The target is a CUB domain-containing protein from Branchiostoma floridae.

Target sequence: MSSVSCSNPAVLTGSSGNFTSPGYPGNYPNNARCSWLITVNSDKVVVIRFISFNLEYDSQCDYDSLTVHDGTNAAAPVLATLCGTSAGPVSTTGNNAFLLFTTDYSETESGFLATFTAEDPPRK

Starting nanobody, numbered sequentially along the chain: QVQLQESGGGLVQPGGSLRLSCAASGSISGFIFMGWYRQAPGKQRELVAAILDDGTTLYADSVKGRFTISRDNAKNTVYLQMNSLKPEDTAVYYCTAFDKEYWERYWGQGTQVTVSS

All structures and effects on binding here are a prediction model's estimates, not measurements.

## Candidate 1: I32→M

What happens when the binder's CDR1 takes the mutation I32→M?

The change is predicted to impair binding. The original isoleucine rests against target I51 and T115, whereas the methionine variant cannot be placed reliably. A longer, more flexible side chain may fit poorly here. The starting design remains the current lead.

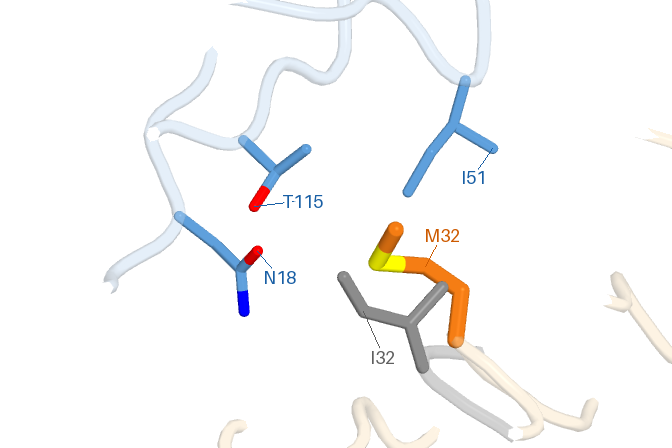
I32→M near target N18, I51 and T115, with the old side chain gray, the new one orange and target residues blue. In every panel, a dashed line is a polar contact in that particular model; the description keeps to bonds found in a majority of the models.

## Candidate 2: I32→V

How does I32→V fare at the same position?

It ranks far better and becomes the current lead. Valine, one carbon smaller, keeps the hydrophobic contact with target I51 but leaves T115. Binder W103 also shifts, trading target I51 and T115 for T117. The smaller residue may let the loops settle differently, though the contacts do not explain so large a gain.

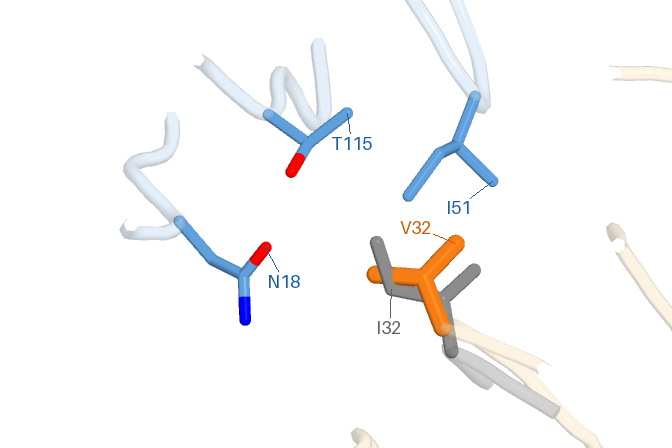
I32→V beside target N18, I51 and T115.

## Candidate 3: G30→R and F98→V

What comes of pairing G30→R in CDR1 with F98→V in CDR3?

The pair is expected to enhance affinity, and both mutations are carried forward. Binder position 30 has no consistent contact before or after. At 98, phenylalanine lies against target I51, while valine only grazes it, and binder W103 regains target T115. Less bulk may ease crowding, but this candidate cannot separate the two mutations.

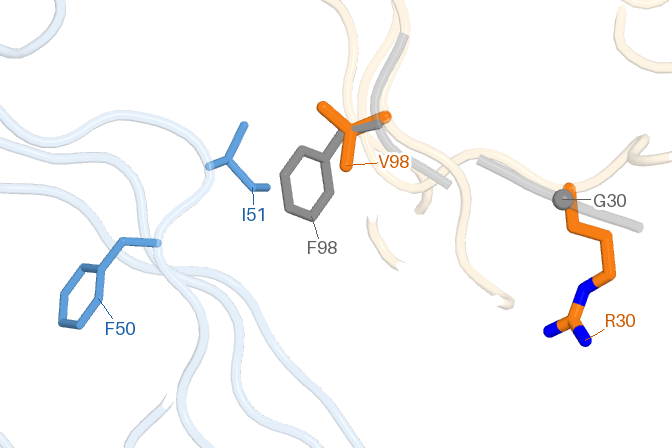
F98→V and G30→R, shown with target F50 and I51.

## Candidate 4: R105→Y

What does R105→Y do in CDR3?

By the model, this candidate is far less likely to bind, so R105 stays. Both residues form a hydrogen bond to the backbone of target I51, and tyrosine also presses against that residue. The contacts alone do not explain the drop; arginine's charge or flexibility may matter.

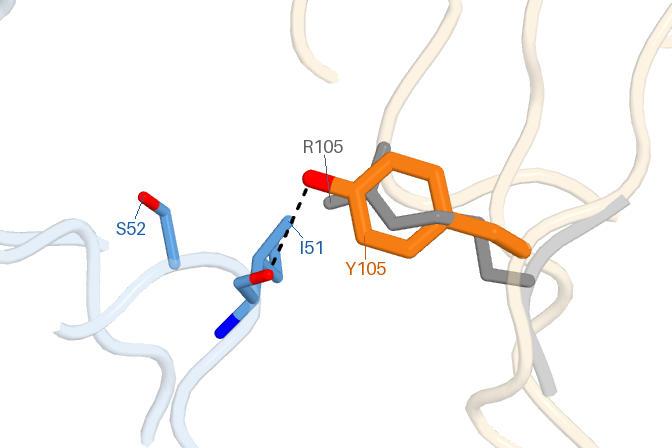
R105→Y next to target I51 and S52.

## Candidate 5: Y59→R and W103→Y

How does the binder respond to Y59→R in CDR2 together with W103→Y in CDR3?

Predicted binding improves, making this the current lead. Binder position 59 only brushes target P25 either way. Tryptophan at 103 contacts target R49, T115 and T117, whereas tyrosine lies along R49, F50 and I51 and hydrogen-bonds to T115. A ring bearing a hydroxyl plausibly suits this partly polar strand surface, although the mutations are not tested separately here.

Elsewhere, binder R105 gains a hydrogen bond to target S52, and target N18 exchanges its bond with binder D53 for one with binder T56.

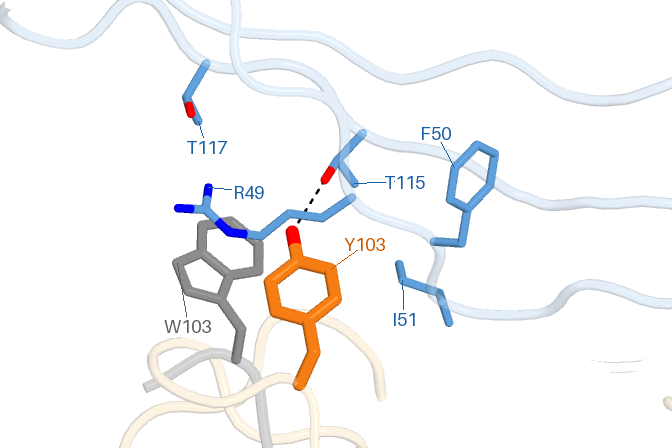
W103→Y among target R49, F50, I51, T115 and T117.

## Candidate 6: F33→I

What follows when F33→I swaps one hydrophobic CDR1 residue for another?

A large loss of affinity is predicted, and the mutation is dropped. Phenylalanine sits against target I51 and L113, which isoleucine hardly reaches. Binder L47 also loses target Y24, and binder D54 and T56 give up their hydrogen bonds to target N18, with binder D53 bonding there instead. The ring's reach probably helps seat the whole interface.

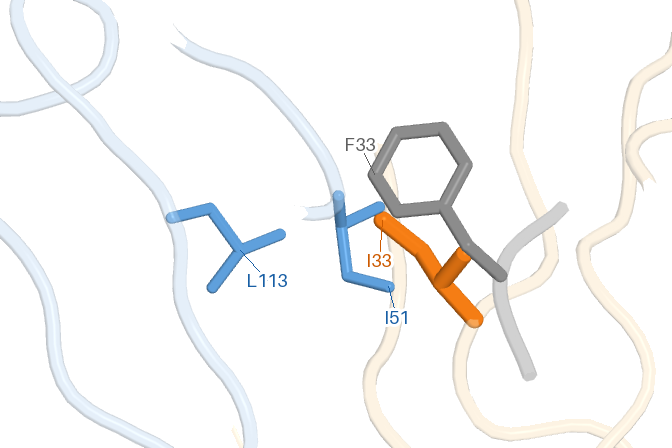
F33→I facing target I51 and L113.

## Candidate 7: V98→F

What if V98→F returns this CDR3 position to its starting residue?

The candidate ranks far worse, so valine is kept. Phenylalanine restores close contact with target I51, but binder L58 loses target L113, and binder D53 replaces D54 and T56 as the partner of target N18. The added bulk may push CDR2 out of position. This single mutation supports the idea that F98→V contributes to the gain in candidate 3.

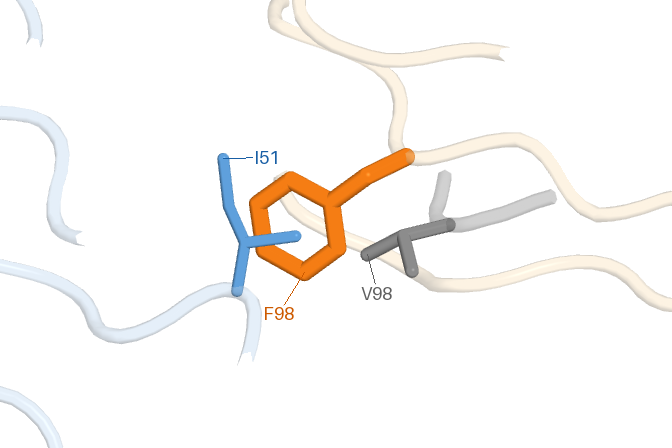
V98→F alongside target I51.

## Candidate 8: Y103→G and R105→H

Where do the CDR3 mutations Y103→G and R105→H leave the design?

They are predicted to impair binding severely, and neither is kept. In the current lead, Y103 covers target R49, F50 and I51 and bonds to T115, while binder R105 bonds to target S52 and the I51 backbone. The variant has no dependable modelled placement. Glycine removes the ring and histidine lacks arginine's reach, so either could be responsible.

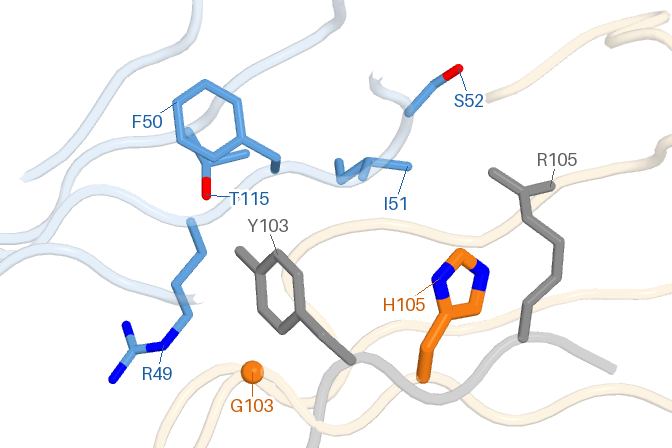
Y103→G and R105→H with target R49, F50, I51, S52 and T115.

## Candidate 9: Y103→F

What is the effect of Y103→F, which removes only the hydroxyl from this CDR3 residue?

It is expected to reduce affinity, and the current lead stands. Phenylalanine still covers target R49, F50 and I51, but touches T115 without a hydrogen bond. The bonds from binder T56 to target N18 and from binder R105 to target S52 also disappear, while binder D53 picks up N18. The hydroxyl seems to help align the wider interface.

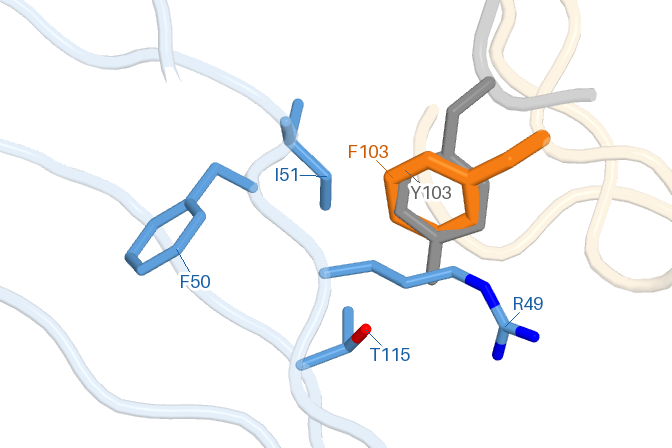
Y103→F against target R49, F50, I51 and T115.

## Candidate 10: D54→Q and Y103→W

How do D54→Q in CDR2 and Y103→W in CDR3 perform together?

The model finds binding far less likely, and both are discarded. Aspartate hydrogen-bonds to target N18, whereas the longer, neutral glutamine merely skims S16, G17 and N18. Tryptophan contacts target R49, I51 and T115 but loses F50 and the bond to T115. Binder T56 and R105 lose their bonds to target N18 and S52, respectively. Disturbed polar contacts in both loops may add up.

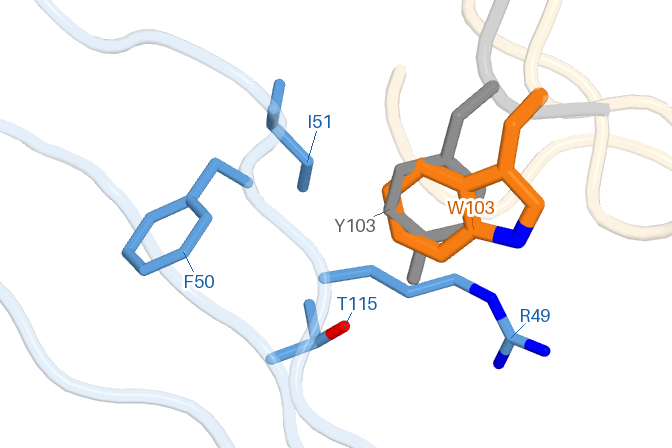
Y103→W near target R49, F50, I51 and T115.

## Candidate 11: F33→I and R105→F

What results from combining F33→I in CDR1 with R105→F in CDR3?

Expected affinity falls sharply, leaving the current lead in place. Binder F33 normally meets target I51 and L113, and binder R105 bonds to target S52 and the I51 backbone, but the model cannot settle on an arrangement for this variant. Because F33→I alone already ranks far worse, the part played by R105→F is unknown.

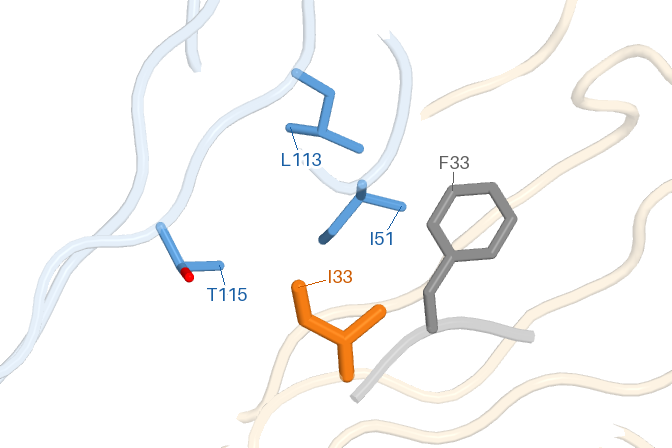
F33→I with target I51, L113 and T115.

## Candidate 12: V32→I

How does V32→I, restoring the starting CDR1 residue, compare with the current lead?

It ranks about the same, and valine is retained. Both side chains rest on target I51. Since valine is strongly favored in candidate 2, its advantage apparently depends on the rest of the binder, which has changed in the meantime.

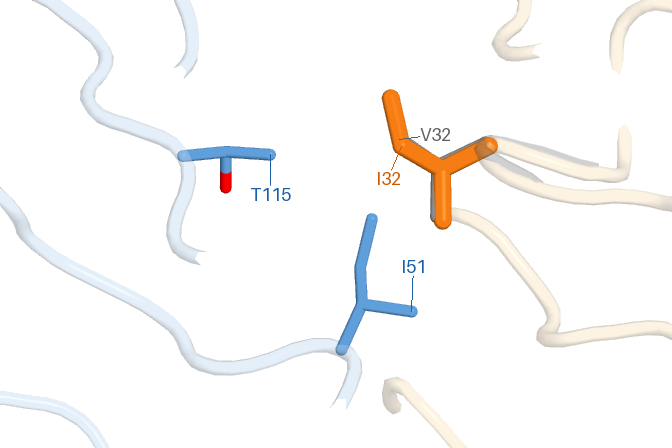
V32→I beside target I51 and T115.

## Candidate 13: R59→S and Y103→F

What happens when R59→S in CDR2 accompanies Y103→F in CDR3?

This combination is predicted to impair binding and is set aside. Serine, like arginine, makes only glancing contact with target P25. Phenylalanine keeps the ring contacts, but the hydrogen bonds from binder 103, T56 and R105 to target T115, N18 and S52, respectively, are lost. The resemblance to Y103→F alone suggests that position 59 matters little here.

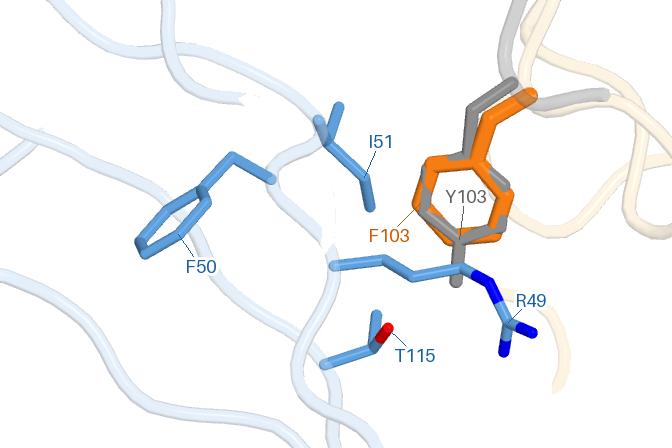
Y103→F among target R49, F50, I51 and T115.

## Candidate 14: L52→Y

What does the model make of L52→Y in CDR2?

It judges the candidate far less likely to bind, so leucine stays. Leucine nestles among target N18, I51 and L113, while the tyrosine variant yields no trustworthy complex. A larger, rigid ring with a polar tip may be too much for this space.

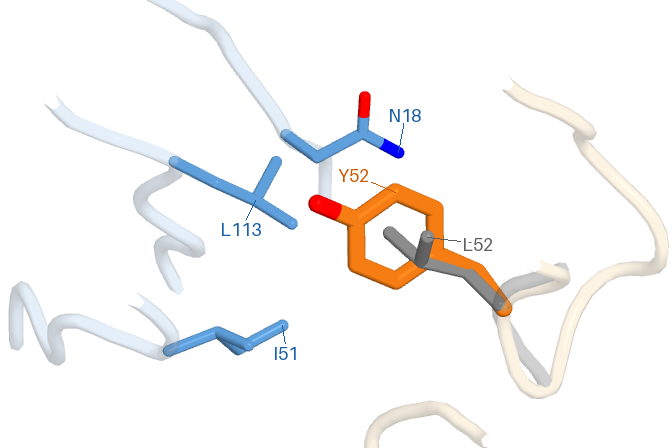
L52→Y, with the variant laid onto the current lead's pose, near target N18, I51 and L113.

## Candidate 15: Y103→W

How does Y103→W fare on its own in CDR3?

It ranks worse and is not adopted. Tryptophan contacts target R49, T115 and T117, giving up tyrosine's hold on F50 and I51 and its bond to T115. Binder T56, L58 and R105 lose target N18, L113 and S52, respectively, while binder D53 bonds to N18. With binder R59 unchanged, this points to tyrosine as a source of the gain in candidate 5.

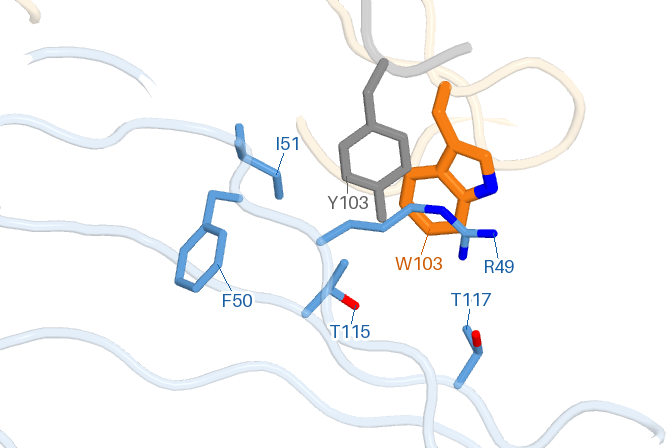
Y103→W with target R49, F50, I51, T115 and T117.

## Candidate 16: Y103→A

What is the outcome of Y103→A at the same site?

Alanine is expected to reduce affinity greatly, and tyrosine is kept. No reliable complex emerges. A methyl group presumably cannot span target R49, F50 and I51 as the ring does, and it offers no hydrogen bond to T115.

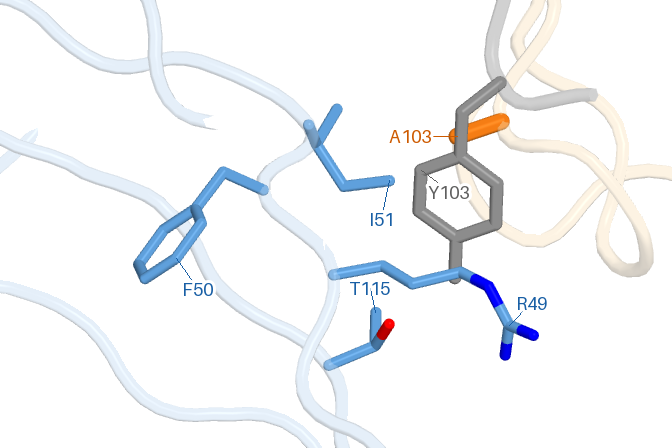
Y103→A facing target R49, F50, I51 and T115.

## What this target wants from a binder

The best design overall is candidate 5, which carries G30→R, I32→V, Y59→R, F98→V and W103→Y. It ranks far better than the start, and its interface is predicted with confidence.

Final sequence: QVQLQESGGGLVQPGGSLRLSCAASGSISRFVFMGWYRQAPGKQRELVAAILDDGTTLRADSVKGRFTISRDNAKNTVYLQMNSLKPEDTAVYYCTAVDKEYYERYWGQGTQVTVSS

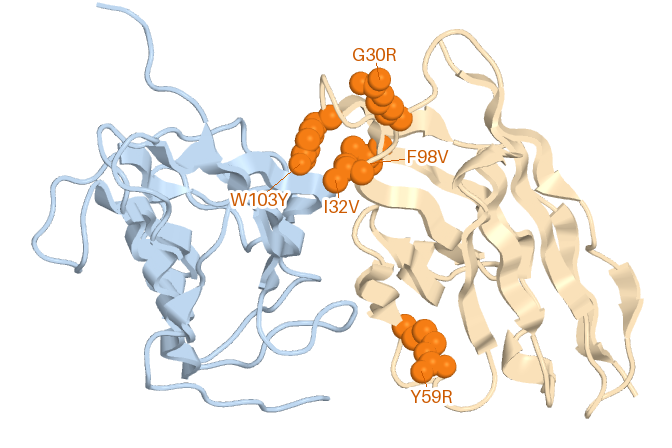
The whole final complex, with the target pale blue, the binder pale orange and side chains that differ from the start as orange spheres.

The predictions favor closely fitted hydrophobic side chains over target I51 and L113: phenylalanine at binder 33, leucine at 52, and valine at 32, where isoleucine does about as well in the final design. Binder 98 does better as valine, even though phenylalanine makes closer contact. Binder L47, in the framework, covers target loop residues Y24 and P25, and binder L58 meets target Y24 and L113, though neither binder position is varied.

Around this core, the model favors polar side chains. Tyrosine is preferred at binder 103, with its ring along target R49, F50 and I51 and a hydrogen bond to T115. Binder R105 bonds to target S52 and the I51 backbone, while the short side chains of binder D54 and T56 suit target N18. The arginines at binder 30 and 59 have no demonstrated benefit of their own.

The predictions argue against methionine at binder 32, isoleucine at 33, tyrosine at 52 or 105, and phenylalanine at 98. At 103, phenylalanine and tryptophan both lower expected affinity, and removing the ring costs much more.